User: The target is the phage tail assembly chaperone protein, TAC, from Chryseobacterium.

Target sequence: MNHTVLTFNEVQYKAKFGLTVIGQTIKDLNTDLTSFFNEFANNAPLVAPVLIFNSLKKGNPEVEFTLEQVEDMIDEDGGLASPQLKKFLEGFTASIKVDVEPGKQKKAPVKKK

Starting minibinder: SRRLVEQYRLVNQFFDSMERFLDKLERAVDAEAAAVAAMGGGAAGRAGAASVRDKREYIRELRALVRKEKRETQELLRRAEEELRRQ

Backbone model:
């Protein structure tokens, strides 16, 4: 699944996942990919809001988010124990399965319903 | 390929980091539970107890997902390393 829906102040937003979101977060934090993945243990209050911010911008391109607004929304929802943060982390965790490169391995269309 | 091995290793590092984050969060929830227990059985105490219960379920569910994804990624990594050695 390439997105999840977060609800803040009774408004639903699409939070998109993907390498572009990760890449922009790495740039915003002035870090690299290895450090980014390791920082969740040590600096989740800094890393998670920036990741969510970029996910929200990607999913809602006509909404003008600021990082400060996203930080405030998470804090009001419970901070590190926010249910919306949980929902985001669940979606992000599932989304970062290693994608095979499109030119090297086909994605099997495995489910039909 | 070498790129696939590197990608699987990075994703595995993220899963390890998530488990450490969940350990820290669990400690914070345990401290909250102690504070809630001190509030007594009124409406605030009951709401706090429900919140603690929900947070513990949060941690349990996310940890299970992380462990599942980690197991699958480790299998893919092992296969990718085997293929790289055959080149």
């Amino acid at each position: 699944m390439n997105h999840t829906v977060l609800t803040f102040n009774e408004v639903q937003y699409k939070a998109k996942f993907g390498l572009t979101v990760i890449g922009q977060t790495i740039k915003d934090l002035n870090t690299d990919l290895t450090s980014f993945f390791n920082e969740f243990a040590n600096n989740a209050p800094l890393v998670a809001p920036v990741l969510i911010f970029n996910s929200l911008k990607k999913g809602n391109p006509e909404v003008e988010f600021t990082l400060e607004q996203v930080e405030d929304m998470i804090d009001e929802d419970g901070g590190l124990a926010s249910p919306q943060l949980k929902k985001f982390l669940e979606g992000f965790t599932a989304s970062i399965k290693v994608d095979v490169e499109p030119g090297k391995q086909k994605k099997a269309p495995v489910k039909k319903k | 390929s070498r790129r696939l091995v590197e990608q699987y290793r990075l994703v595995n590092q993220f899963f390890d980091s998530m488990e450490r984050f969940l350990d820290k969060l669990e400690r914070a929830v345990d401290a909250e539970a102690a504070a809630v227990a001190a509030m007594g059985g009124g409406a605030a105490g009951r709401a706090g107890a429900a919140s603690v219960r929900d947070k513990r379920e949060y941690i349990r569910e996310l940890r299970a997902l992380v462990r599942k994804e980690k197991r699958e990624t480790q299998e893919l990594l092992r296969r990718a390393e085997e293929e790289l050695r055959r080149q």

Expert: All structures and binding changes here are computational predictions, not experimental observations.

User: What does E69W, in the binder's second helix, do?

Expert: It is predicted to be harmful. Neither the starting design nor this variant has a reliable placement on the target, so contacts cannot explain why tryptophan fares worse than glutamate. The starting design remains the parent, the design that new mutations are made on.

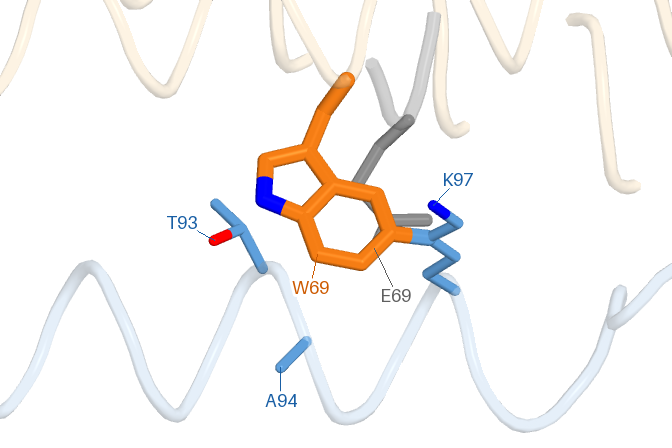
Binder mutation E69W is shown with the old side chain in gray, the new one in orange, and target T93, A94 and K97 in blue. In every panel, a dashed line is a polar contact in that particular model; a bond that most other predictions lack is treated as absent in the text.

User: What about Y58W with L65V, on the same helix?

Expert: Together they are predicted to stabilize the complex greatly, and this variant becomes the parent. The binder now has a well-defined position. Its W58 lies against target L80, A81, L85 and K86 and hydrogen-bonds to the backbone of A81 and S82, while binder V65 touches target E90. The broad indole plausibly suits this largely nonpolar patch, though the pair alone cannot show each mutation's share.

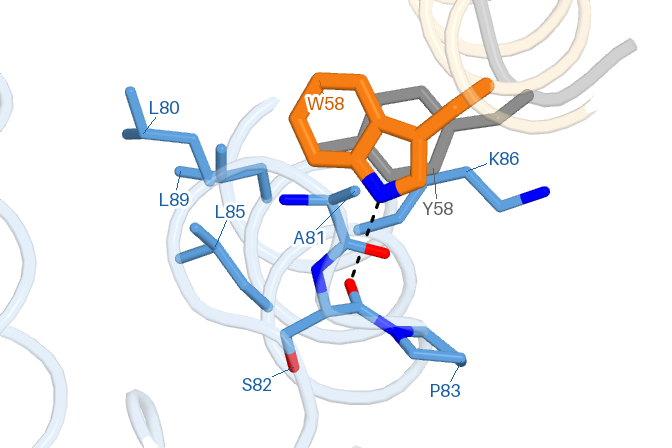
Binder Y58W is shown with target L80, A81, S82, L85 and K86.

User: How does S17F, in the first helix, fare alongside W58Q?

Expert: This pair is expected to hurt badly. In the parent, binder S17 hydrogen-bonds to the target backbone at N38, F40 and A41. The variant gives up both that hydroxyl and the indole at 58, and no longer docks convincingly. Either loss could be responsible.

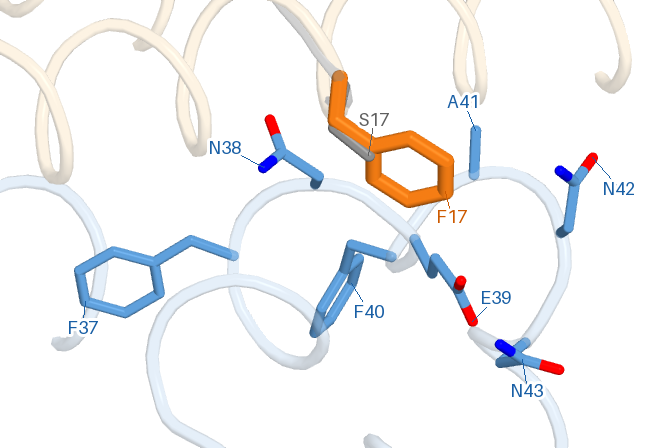
S17F is shown near target N38, F40 and A41, with the variant overlaid on the parent's pose.

User: And S17I by itself?

Expert: It is computed to be highly unfavorable, leaving no dependable binding mode even with binder W58 present. Isoleucine, like phenylalanine, is bulkier than serine and has no hydroxyl, which suggests that this spot against the target backbone needs a small polar side chain.

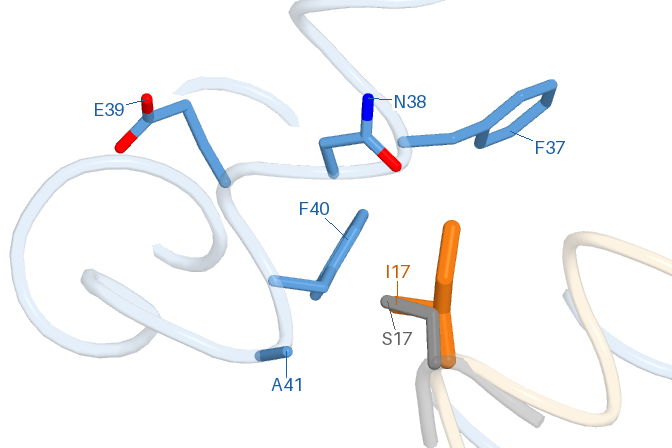
Binder S17I appears beside the target stretch from F37 to A41.

User: What happens with W58M?

Expert: The mutation is predicted to destabilize the complex. Methionine touches target A81, P83 and K86, but lacks tryptophan's contacts with L80 and L85 and its backbone hydrogen bonds. Elsewhere, binder E61 gains packing against target K86, while binder F14 loses target I96. A flexible chain apparently cannot replace the broad ring, and W58 stays.

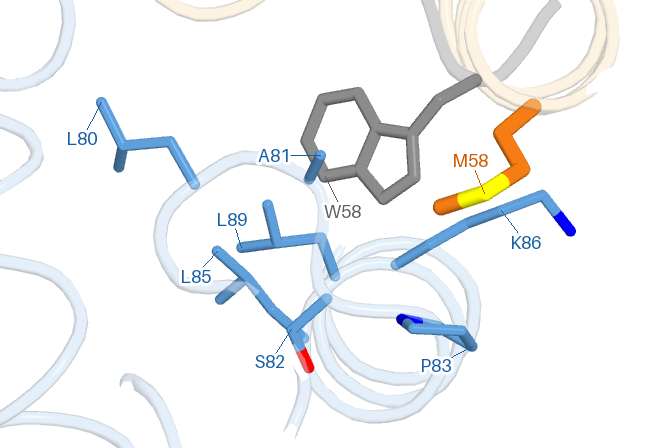
Binder W58M is drawn with target L80, A81, P83, L85 and K86.

User: Suppose F21I is combined with W58H.

Expert: That is predicted to be very harmful. In the parent, first-helix F21 rests on target A41 and A44, whereas the variant cannot be placed with confidence. Both mutations shrink an aromatic side chain at the interface, so lost packing is a likely cause, although their effects cannot be separated.

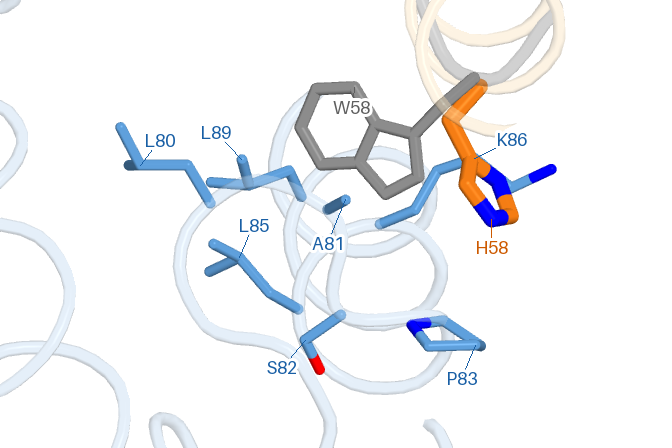
W58H is shown near target L80, A81, L85 and K86, with the variant superimposed on the parent's pose.

User: What does K24L do in the first helix?

Expert: It is expected to hurt. Binder K24 hydrogen-bonds to target N42, while leucine only grazes target A41. Binder F15 gains contact with target I96, but binder S17 loses its bond to the target's N38 backbone, and binder W58 loses target L80. Lysine's long reach and polar tip seem useful here.

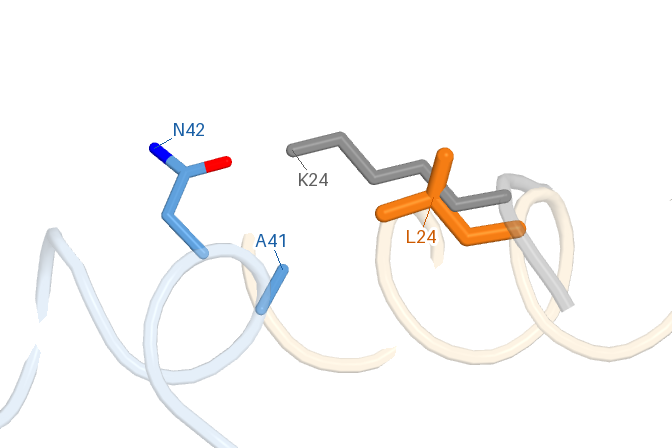
Binder K24L is shown next to target A41 and N42.

User: How about F15Y, also in the first helix?

Expert: This one is computed to be favorable and is carried forward. Either ring sits against target T93, and the new interaction is elsewhere: a hydrogen bond from binder Y8 to the backbone of target V100. The added hydroxyl has no evident partner, so its benefit may be indirect.

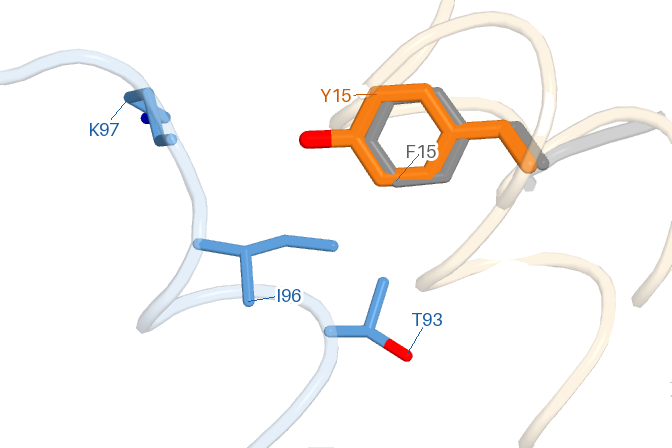
Binder F15Y appears with target T93, I96 and K97.

User: And L25Y, farther along that helix?

Expert: L25Y is predicted to be helpful and joins the parent. Leucine hardly reaches target L80, whereas tyrosine presses against it and hydrogen-bonds to its backbone. Binder W58 gains target L89 but loses its bond to target A81, and binder Q13 loses packing against target N38. The longer, hydroxyl-tipped side chain probably helps by spanning the gap to the target loop.

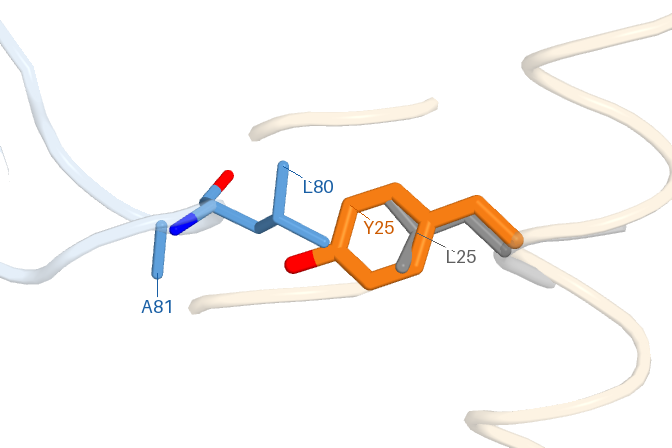
Binder L25Y is drawn beside target L80 and A81.

User: What comes of L10K in the first helix plus E61D in the second?

Expert: The pair is predicted to be harmless but no improvement, so the parent stays. Binder L10 nestles against target L33 and F37, while lysine only brushes T34 and F37. Binder D61 keeps the salt bridge to target K86 and avoids glutamate's closeness to the like-charged target E90. Nearby contacts also rearrange, with binder Y8 and S17 losing bonds to the backbone of target V100 and F40, respectively. Reduced repulsion may offset these losses.

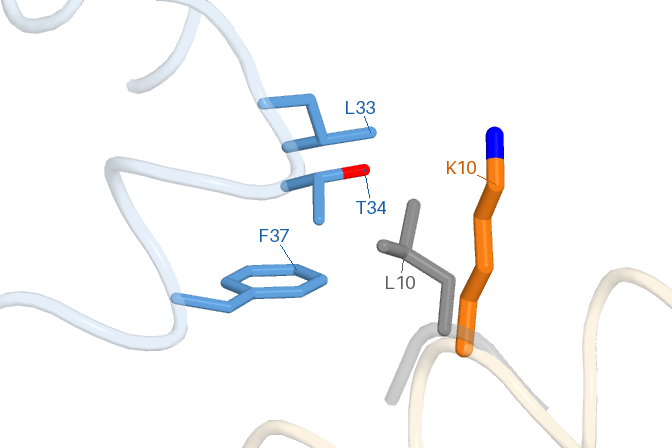
Binder L10K is shown with target L33, T34 and F37.

User: What is the prediction for F21R?

Expert: It is predicted to destabilize the complex severely. The parent's F21 leans on target A44, and with arginine there is no trustworthy docking. A charged group is probably a poor match for this small nonpolar surface.

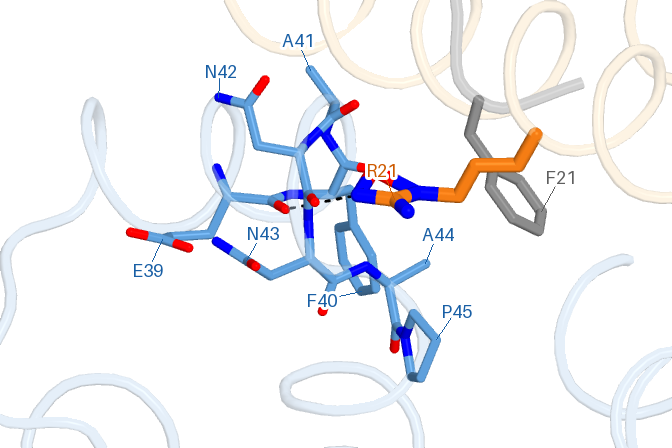
Binder F21R appears alongside the target segment from E39 to P45.

User: And T73W, in the second helix?

Expert: That mutation is computed to be strongly unfavorable. Binder T73 makes only glancing contact with target K97, yet tryptophan leaves the binder without a clear placement. The large ring may crowd the target loop, since light contact need not mean spare room.

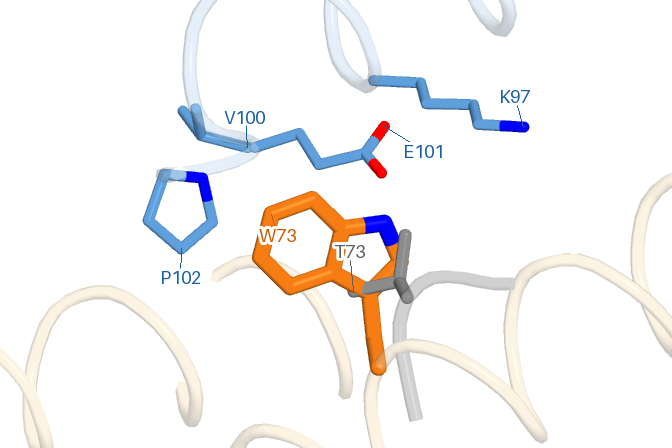
Binder T73W is drawn with target K97, V100, E101 and P102.

User: How do F21M and L62P fare together?

Expert: They are expected to hurt a great deal. In the parent, F21 meets target A44 and second-helix L62 meets target L89 and E90, but the variant's position is uncertain. Proline tends to disrupt helices and methionine removes a ring, so either could contribute.

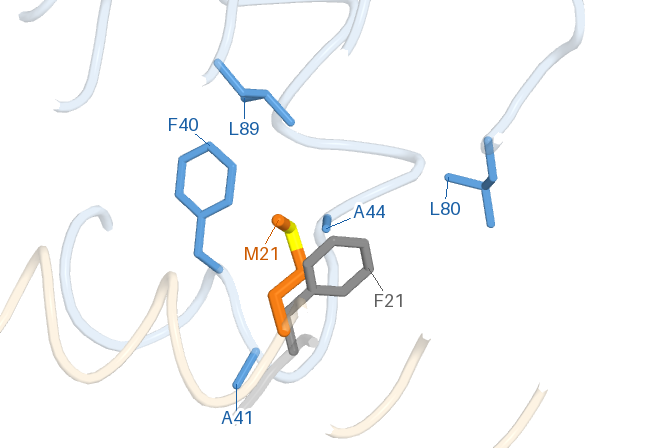
F21M is shown near target F40, A41, A44 and L80, with the variant laid over the parent's pose.

User: What about Y15H with M18K?

Expert: This first-helix pair is predicted to be severely harmful, and no reliable complex emerges. The parent's Y15 contacts target T93, and its M18 lies against target F40 and L89. Burying lysine among those hydrophobic residues would probably be costly, but the histidine may matter too.

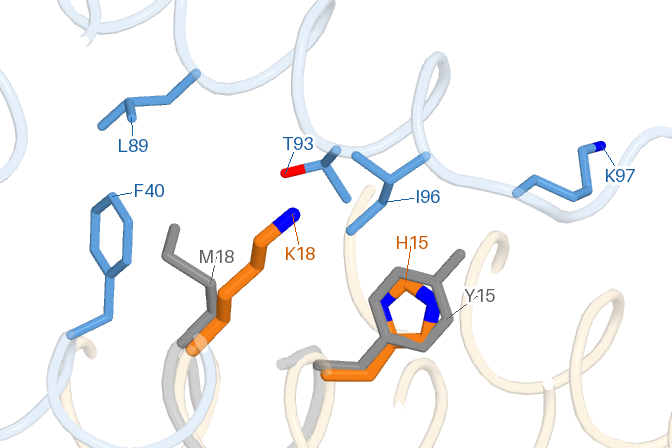
M18K and Y15H are shown with target F40, L89 and T93, with the variant overlaid on the parent's pose.

User: What if L62F accompanies V65E?

Expert: The combination is computed to be very unfavorable. Binder L62 covers target L89 and E90, and binder V65 also touches E90, while the variant has no convincing fit. Glutamate could repel target E90, and phenylalanine could be too bulky, though neither effect is isolated.

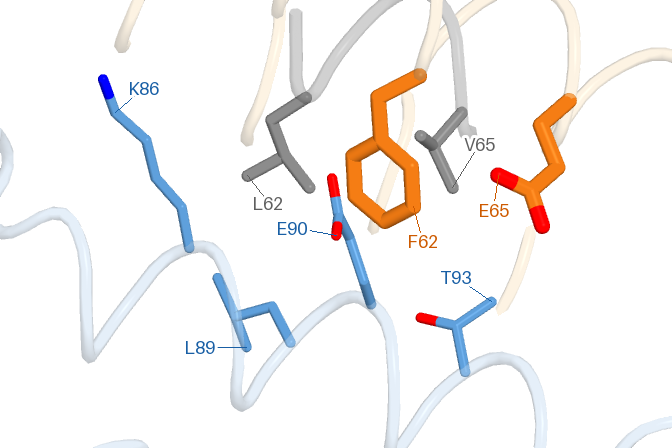
Binder L62F and V65E appear with target K86, L89, E90 and T93.

User: What do D54H and L76Y do in the second helix?

Expert: They are expected to help, and both enter the parent. Binder D54 has no consistent partner, whereas H54 hydrogen-bonds to the backbone of target A81. Binder Y76 keeps leucine's contacts with target E101 and P102 and adds V100. Binder L4, V11 and F21 also gain target V100, V98 and L80, respectively, although binder W58 loses target L89. Both ends of the interface seem better engaged, but neither mutation can take sole credit.

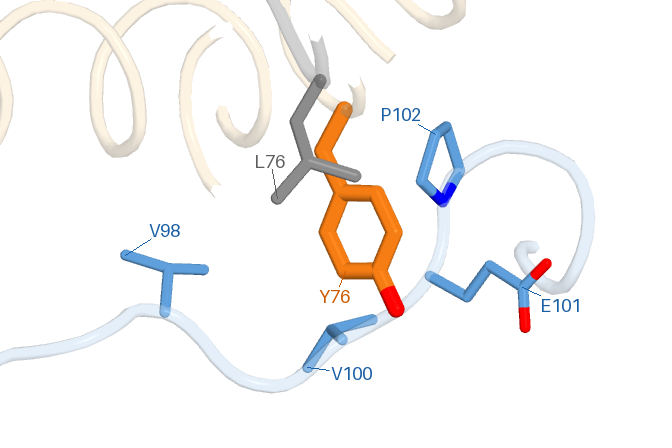
Binder L76Y is drawn with target V98, V100, E101 and P102.

User: And Q13S, in the first helix?

Expert: It is computed to be neutral, so the parent keeps Q13. Serine preserves the hydrogen bond to target N38 and also packs against it, while binder S17 loses its packing there. Either polar side chain appears adequate.

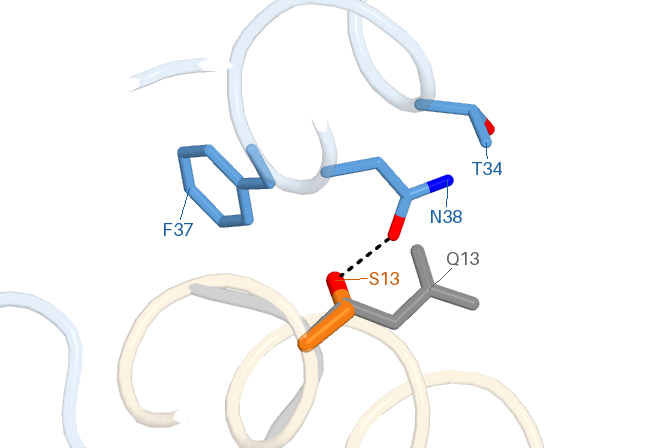
Binder Q13S is shown beside target T34, F37 and N38.

User: Which design is best overall?

Expert: It is the variant carrying F15Y, L25Y, D54H, Y58W, L65V and L76Y. Together these are predicted to stabilize the complex greatly relative to the start, with a confidently modelled interface.

Its sequence is: SRRLVEQYRLVNQFYDSMERFLDKYERAVDAEAAAVAAMGGGAAGRAGAASVRHKREWIRELRAVVRKEKRETQEYLRRAEEELRRQ

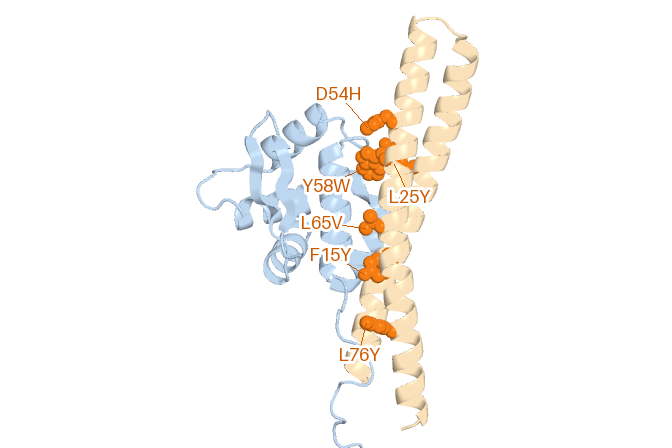
The whole final complex is shown with the target in pale blue, the binder in pale orange, and side chains that differ from the start as orange spheres.

User: What does this target want from a binder?

Expert: The predictions favor a hydrophobic face supported by hydrogen bonds to the target backbone. Tryptophan is preferred at binder position 58, covering target L80, A81, L85 and K86, with tyrosine at 25 reaching the same loop. Along target N38 to A44, they favor a small serine at binder position 17, phenylalanine at 21 and lysine at 24.

Binder F14, M18, L62 and V65 supply nonpolar packing around target F40, L89 and T93, though their separate contributions are untested, and tyrosine is preferred to phenylalanine at 15. Binder H54 and Y76 are favored as a pair at opposite ends of the site, while binder E69 and E72 form salt bridges with target K97.

The predictions argue against bulk at binder positions 17 and 73, arginine at 21, leucine at 24 and smaller replacements for W58. With less certainty, because the evidence comes from paired mutations, they also discourage charge at 18 or 65 and proline or phenylalanine at 62.